Client: Which surface of the target, profilin, does this 85-residue minibinder cover?

Target sequence: MSWQSYIDQSLLGTGQVAKAAIHGMDGSAWATSKGFKVTSDQVLKIVNAFNTGTLAEFYTSGMYIGTETTESGTEQEIKYKFIKQNGKAFYVKEGDTGACIFKTNTCLIIAVYEDGMQAGNCNDVVEKLGEYLLECNF

Starting binder: QSEEELEMPEEDYETFLKYVKEDEELSKLYEKFEKTKDPKVAEKIMERMVEIARTDPEKAPDFAIFALAFKYMIKELAREAKASQ

Backbone model:
Amino acid sequence: MSWQSYIDQSLLGTGQVAKAAIHGMDGSAWATSKGFKVTSDQVLKIVNAFNTGTLAEFYTSGMYIGTETTESGTEQEIKYKFIKQNGKAFYVKEGDTGACIFKTNTCLIIAVYEDGMQAGNCNDVVEKLGEYLLECNF
Amino acid sequence: QSEEELEMPEEDYETFLKYVKEDEELSKLYEKFEKTKDPKVAEKIMERMVEIARTDPEKAPDFAIFALAFKYMIKELAREAKASQ
């Protein structure tokens, strides 16, 4: 089973996740859903926050996950408000959308829910995959 | 036939075999597992794969997939053993 299959079947296929990506601790993408682009810089900032426990910037300036193309054709980062964490995951929101970022030993699982989806259901789906990787010590 | 008990795409299995050949410890463990199907050897294979993934980030995505496929195979072997009782 490929990483793209985990994205498509275990995350998107649940109907609880609109976009998903899996990135290594070095910031590199392992797989991503169509049209979702999380940059290595965005990932490395999140990894550093997990590793250091330093979250103050996220509370004051938000967390950036993914990019979108504006009407003028430029790319902009998408900003989310930092809501909470539990040592293994960060939870963020922007209006009716939000994200769960789960850290394993080797990767981040990043999932975005959108209008019509519930944050708790998205979180449960992401945490299930993340805990499965942790059971394998990955 | 037993070599195909790992449920993964052929391209991933070819990559797995290349990585197994590149690591002397993993090669020895995998050869022993092929002969014995011993769950304790399988556990050591899993531990070695995790160790490689933590020290070589470029191999991490491949070794995580191998570990997940290997864990699934171990669970299926245990299930089949129970069904044979």

Consultant: It covers a largely hydrophobic patch where profilin's two ends meet. The target contributes Trp3 and Tyr6 from its first helix, Trp30 from a strand, Tyr132, Leu133 and Cys136 from its last helix, and the terminal Phe138. The binder lays helices 3 and 4 across this patch. All the structures and outcomes here are predictions, and none is a binding measurement.

Client: What does Met49Leu do in the binder's helix 3?

Consultant: It scores below the starting design. Met49 only grazes the target's Phe138, yet with leucine the complex has no reliable pose. So slight a contact hardly explains that, though a shorter, branched side chain may fit less well within the binder.

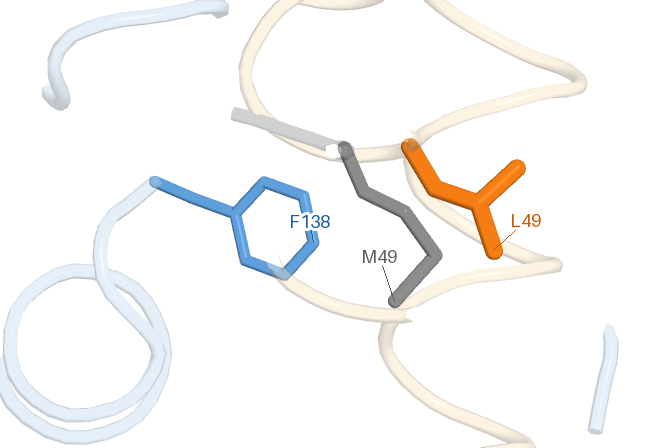
Met49Leu beside the target's Phe138, with the old side chain in gray, the new one in orange and the target in blue. Each close-up shows one of several predicted models, with close polar atoms joined by dashes; a bond that most other predictions lack is treated as absent in the text.

Client: And Pro61Phe, in helix 4?

Consultant: That mutation is predicted to be deleterious. Pro61 rests on the target's Trp30, and its backbone hydrogen-bonds to Trp3. The variant cannot be placed with confidence, perhaps because a projecting phenyl ring needs more room than these tryptophans leave.

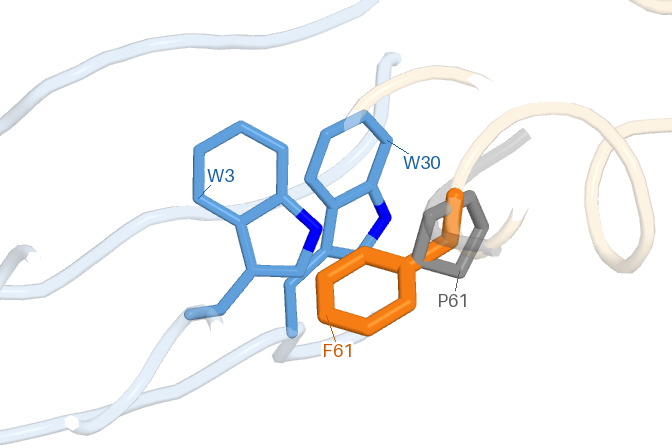
Pro61Phe laid onto the earlier pose, with the target's Trp3 and Trp30.

Client: How does Pro9Ile fare?

Consultant: It is expected to reduce affinity. Pro9 lies in a binder loop and just brushes the target's Met1, while isoleucine leaves the binding mode uncertain. The contacts say little about why, but proline's rigidity may help shape the loop.

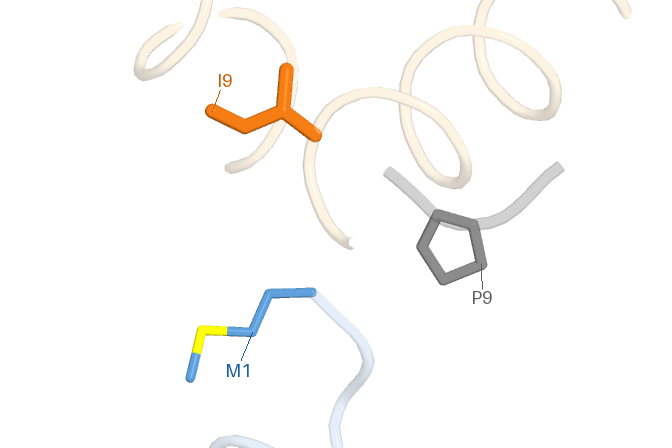
Pro9Ile laid onto the earlier pose, near the target's Met1.

Client: What about Val50Ile?

Consultant: This variant scores far below the starting design. Val50, in helix 3, sits against the target's Asn137 and Phe138. Isoleucine adds only one carbon, but no dependable pose emerges, which suggests a close fit against profilin's tail.

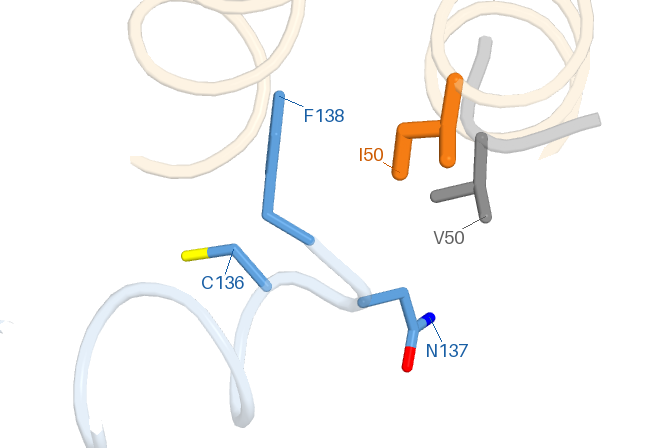
Val50Ile with the target's Cys136, Asn137 and Phe138.

Client: What happens with Glu7Trp?

Consultant: It is predicted to be neutral, so the starting design stays. Glu7, in a loop, makes only glancing contact with the target's Met1, and tryptophan finds no lasting partner. Elsewhere, the binder's Lys71 loses its contact with Tyr132. A large hydrophobic ring seems to offer little when it has nothing to lie against.

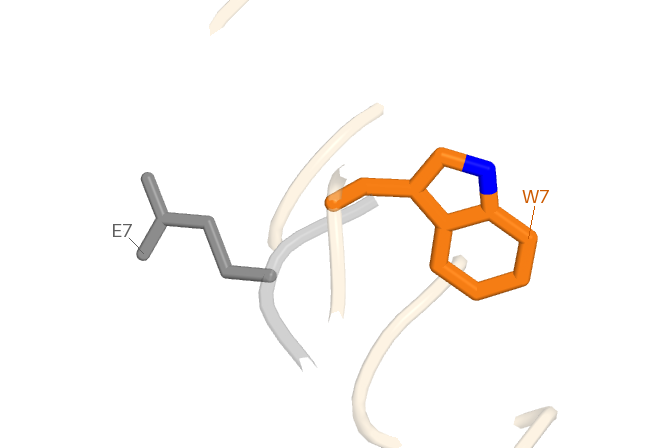
Glu7Trp with the old binder laid onto the new pose, and no target residue near enough to draw.

Client: And Lys71Pro?

Consultant: It is predicted to destabilize the complex severely. Lys71 lies along the target's Tyr132 and Cys136, and the variant has no trustworthy pose. Proline lacks both lysine's reach and the backbone NH needed for helical hydrogen bonding, so it probably distorts helix 4 while giving up those contacts.

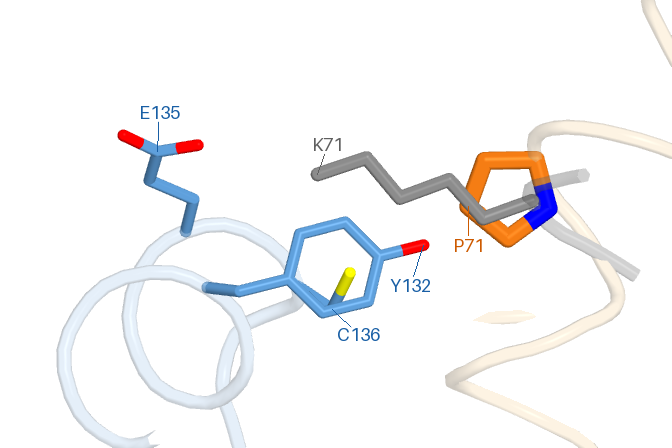
Lys71Pro with the target's Tyr132, Glu135 and Cys136.

Client: What is the effect of Phe63Tyr?

Consultant: The variant scores below the starting design. Phe63, in helix 4, meets the target's Phe138, ring against ring. With tyrosine the arrangement becomes uncertain, possibly because the added hydroxyl takes up space and needs a polar partner in nonpolar surroundings.

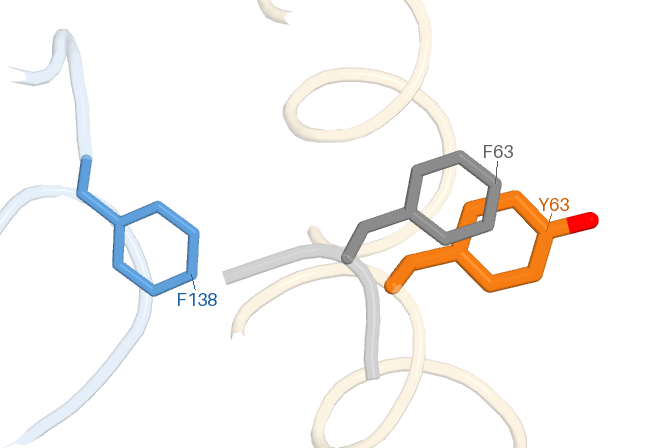
Phe63Tyr beside the target's Phe138.

Client: How about Asp62Tyr?

Consultant: It is expected to enhance affinity greatly, and it becomes the running best. Neither residue at this helix 4 position holds a steady contact with profilin, so the changes appear elsewhere. The binder's Arg54 gains a hydrogen bond to the backbone of the target's Asn137. Its Ile65 picks up Met1 and leaves Tyr6, and its Leu68 leaves Leu133.

The effect therefore looks indirect. Replacing a charge with an aromatic ring may improve the binder's own packing and adjust how its helices meet the target, though the contacts do not establish that.

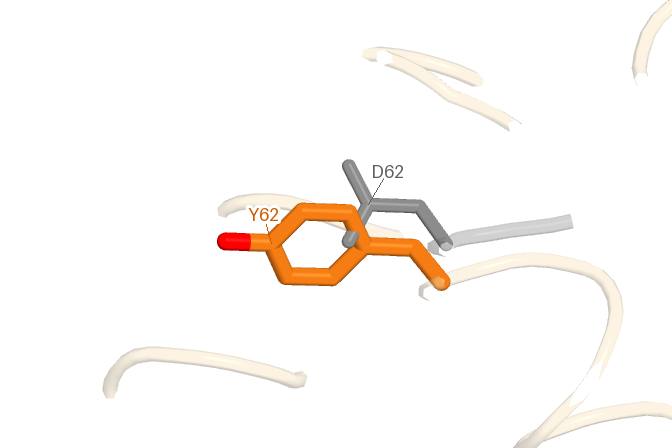
Asp62Tyr, with no target residue close enough to be shown.

Client: With Tyr62 carried forward, what does Phe63Leu do?

Consultant: It scores far below the running best. Phe63 was lying against the target's Phe138, and with leucine no convincing pose remains. Leucine is hydrophobic but smaller and not flat. Taken with the tyrosine result, this suggests the site prefers the shape of a plain phenyl ring.

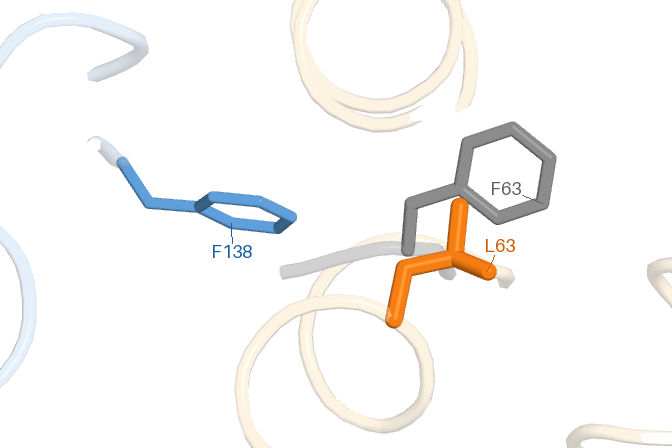
Phe63Leu next to the target's Phe138.

Client: And Ala64Tyr?

Consultant: The mutation is predicted to be strongly deleterious. Ala64 sits at the centre of the interface, where its methyl group meets the target's Trp3, Trp30 and Phe138. The tyrosine variant has no reliable placement, probably because those rings already fill the space.

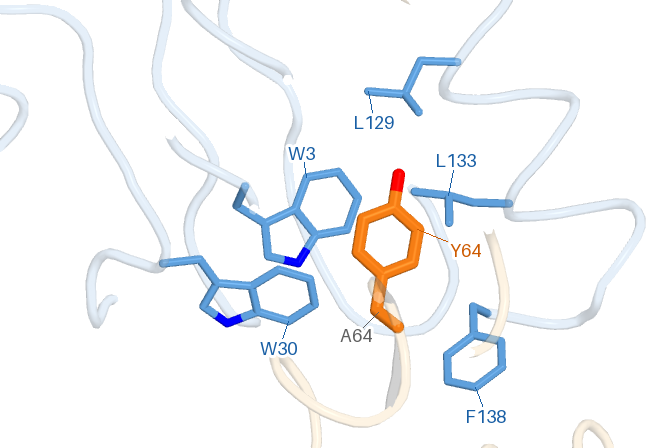
Ala64Tyr laid onto the earlier pose, among the target's Trp3, Trp30, Leu129, Leu133 and Phe138.

Client: What about Ala64Met at the same position?

Consultant: A large drop in affinity is expected. Alanine's fit against the target's aromatic cluster again gives way to an uncertain pose. Since a flexible chain fares badly just as a rigid ring does, size is the likely problem: a small residue lets helix 4 lie close to profilin.

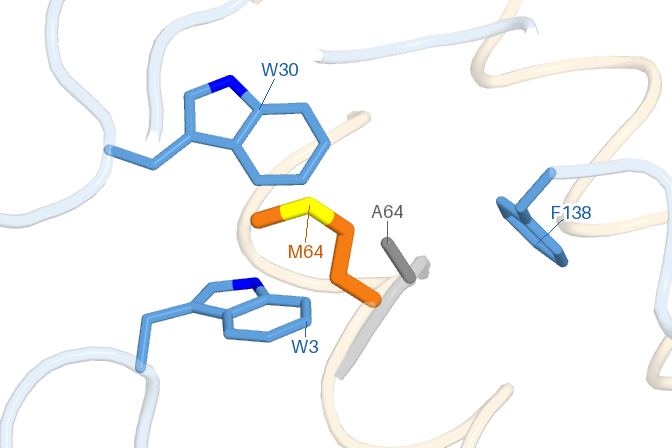
Ala64Met laid onto the earlier pose, with the target's Trp3, Trp30 and Phe138.

Client: How does Val50Ile behave now that Tyr62 is present?

Consultant: It scores far below the running best. Valine still touches the target's Asn137 and Phe138, and isoleucine again yields no dependable pose. Whatever Tyr62 changes, it does not appear to make room here.

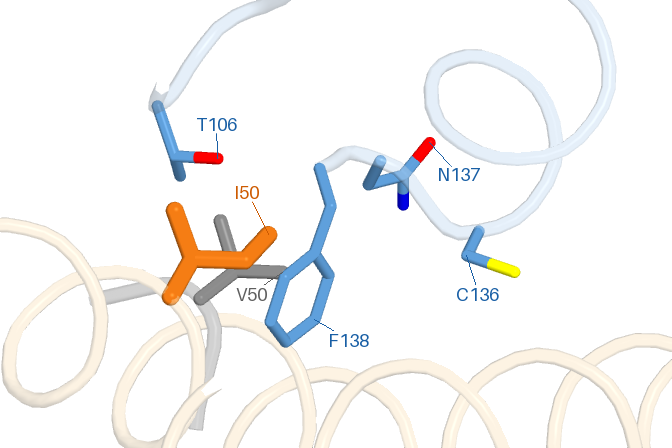
Val50Ile with the target's Thr106, Cys136, Asn137 and Phe138.

Client: And Met49Val?

Consultant: It is predicted to destabilize the complex markedly. Methionine's contact with the target's Phe138 is marginal, yet the valine variant cannot be confidently docked. Both leucine and valine are shorter and branched, so methionine's long, flexible chain may support the binder's own packing. Valine is also a poorer helix former.

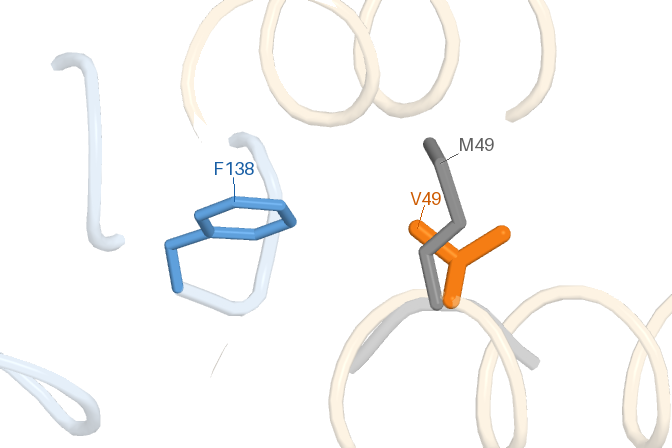
Met49Val near the target's Phe138.

Client: What comes of Ile65Pro?

Consultant: Affinity is expected to fall sharply. Ile65 covers the target's Met1, Ser2 and Trp3, whereas proline only skims Tyr132 in a shifted pose. The binder's Pro57 leaves Asp26, and its Pro61 loses both Trp30 and the backbone hydrogen bond to Trp3. Pro61 now leans on Trp3 and Leu68 reaches Cys136, but these contacts apparently do not compensate. Proline probably bends helix 4 as well as removing a useful hydrophobic side chain.

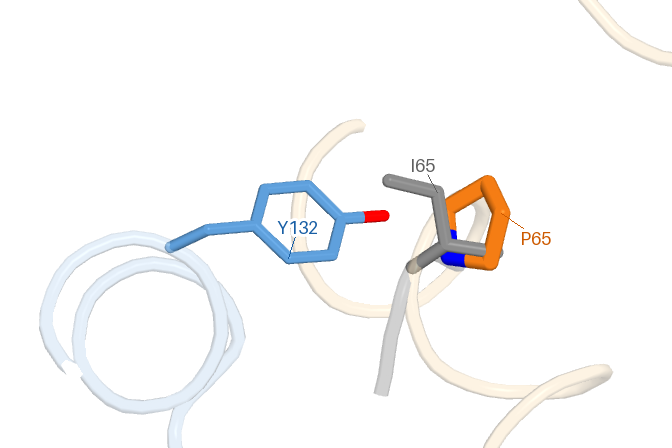
Ile65Pro with the old binder laid onto the new pose, showing the target's Tyr132.

Client: What does Val50Leu give?

Consultant: This mutation is predicted to be highly deleterious. Valine's seat on the target's Asn137 and Phe138 is replaced by an unresolved binding mode. Leucine and isoleucine branch differently but are each one carbon larger than valine, which points to volume as the limit.

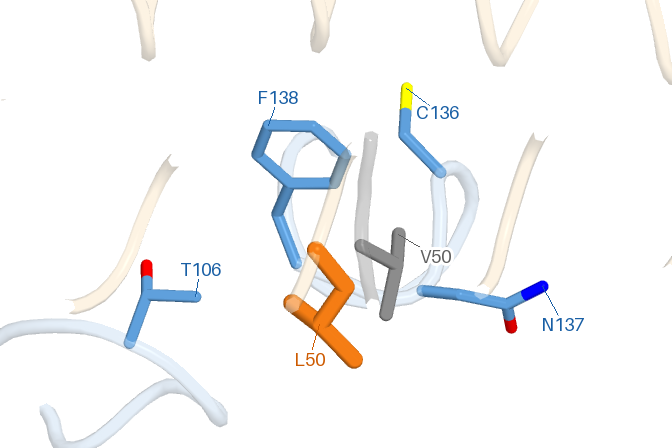
Val50Leu with the target's Thr106, Cys136, Asn137 and Phe138.

Client: And Pro57Ser, in the loop between helices 3 and 4?

Consultant: It is predicted to be beneficial and becomes the new running best. Serine keeps the contact that proline had with the target's Asp26, and the binder's Leu68 regains Leu133. A small polar residue suits a spot beside an aspartate, and a more flexible loop may let helix 4 settle better, although that is an inference.

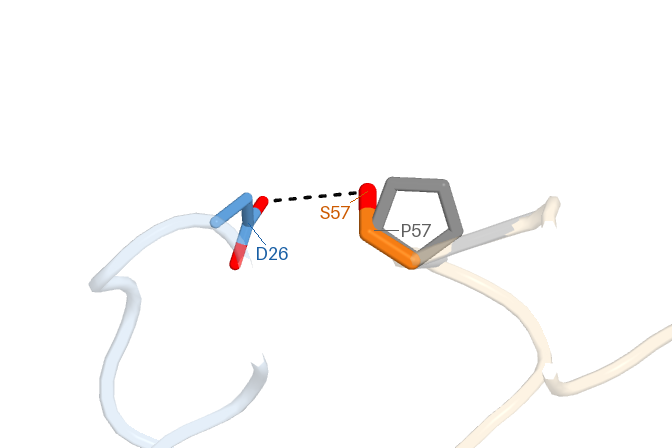
Pro57Ser beside the target's Asp26.

Client: With Tyr62 and Ser57 in place, how does Leu68Tyr do?

Consultant: It scores far below the running best. Leu68 nestles among the target's Trp3, Tyr6, Tyr132 and Leu133, with a backbone hydrogen bond to Tyr132. Tyrosine keeps that bond and the contacts with both target tyrosines, and it reaches Leu129, but it loses Trp3 and Leu133. Its long, flat ring seems to fit this hollow less well than a compact aliphatic side chain.

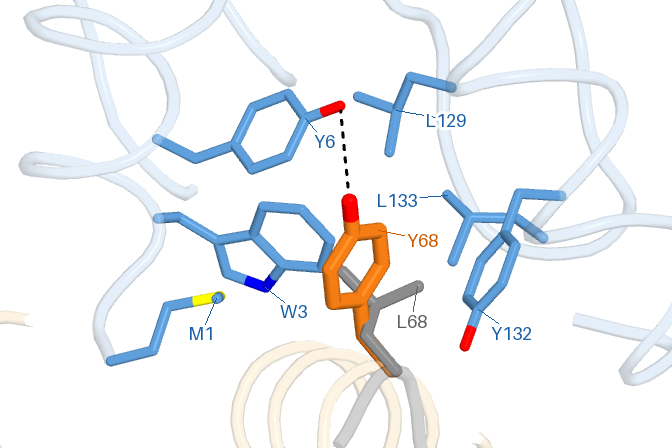
Leu68Tyr among the target's Met1, Trp3, Tyr6, Leu129, Tyr132 and Leu133.

Client: Which design is best overall?

Consultant: Pro57Ser/Asp62Tyr, which scores far above the starting design and has a confidently predicted interface.

Final binder: QSEEELEMPEEDYETFLKYVKEDEELSKLYEKFEKTKDPKVAEKIMERMVEIARTDSEKAPYFAIFALAFKYMIKELAREAKASQ

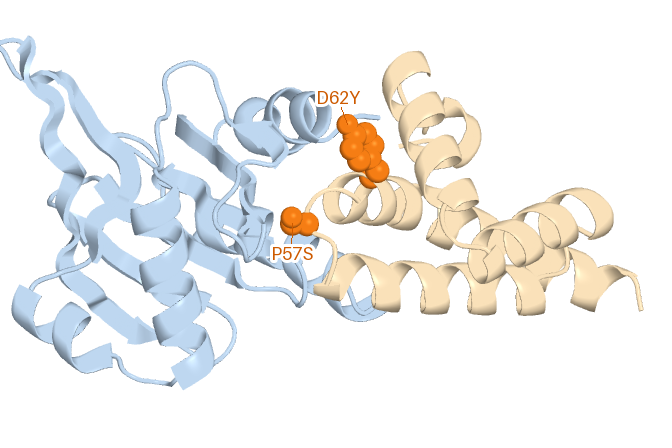
The final complex, with profilin in pale blue, the binder in pale orange and the side chains that differ from the start as orange spheres.

Client: What does this target want from a binder, then?

Consultant: The predictions favor an unbroken helix lying close to profilin's aromatic patch. On the binder, that means small Ala64 against the target's Trp3, Trp30 and Phe138, with compact Pro61 beside the tryptophans. Ile65 covers the target's N-terminus, and aliphatic Leu68 fits between its terminal helices. Around the target's Phe138, the preferred binder residues are a plain phenyl ring at 63, valine at 50 and methionine at 49.

At the rim, the final model has the binder's Arg54 hydrogen-bonded to the backbone of the target's Asn137, and its Lys71 in a salt bridge with Glu135. The binder's Glu7 pairs backbone to backbone with the target's Met1, and Pro9, favored over isoleucine, touches Ser2.

The predictions disfavor extra bulk at binder positions 50, 61, 64 and 68, tyrosine or leucine at 63, shorter branched residues at 49, and proline at 65 or 71. They favor keeping that closely fitted core and making changes around it, with serine in the loop at 57 and tyrosine at 62, just off the contact surface.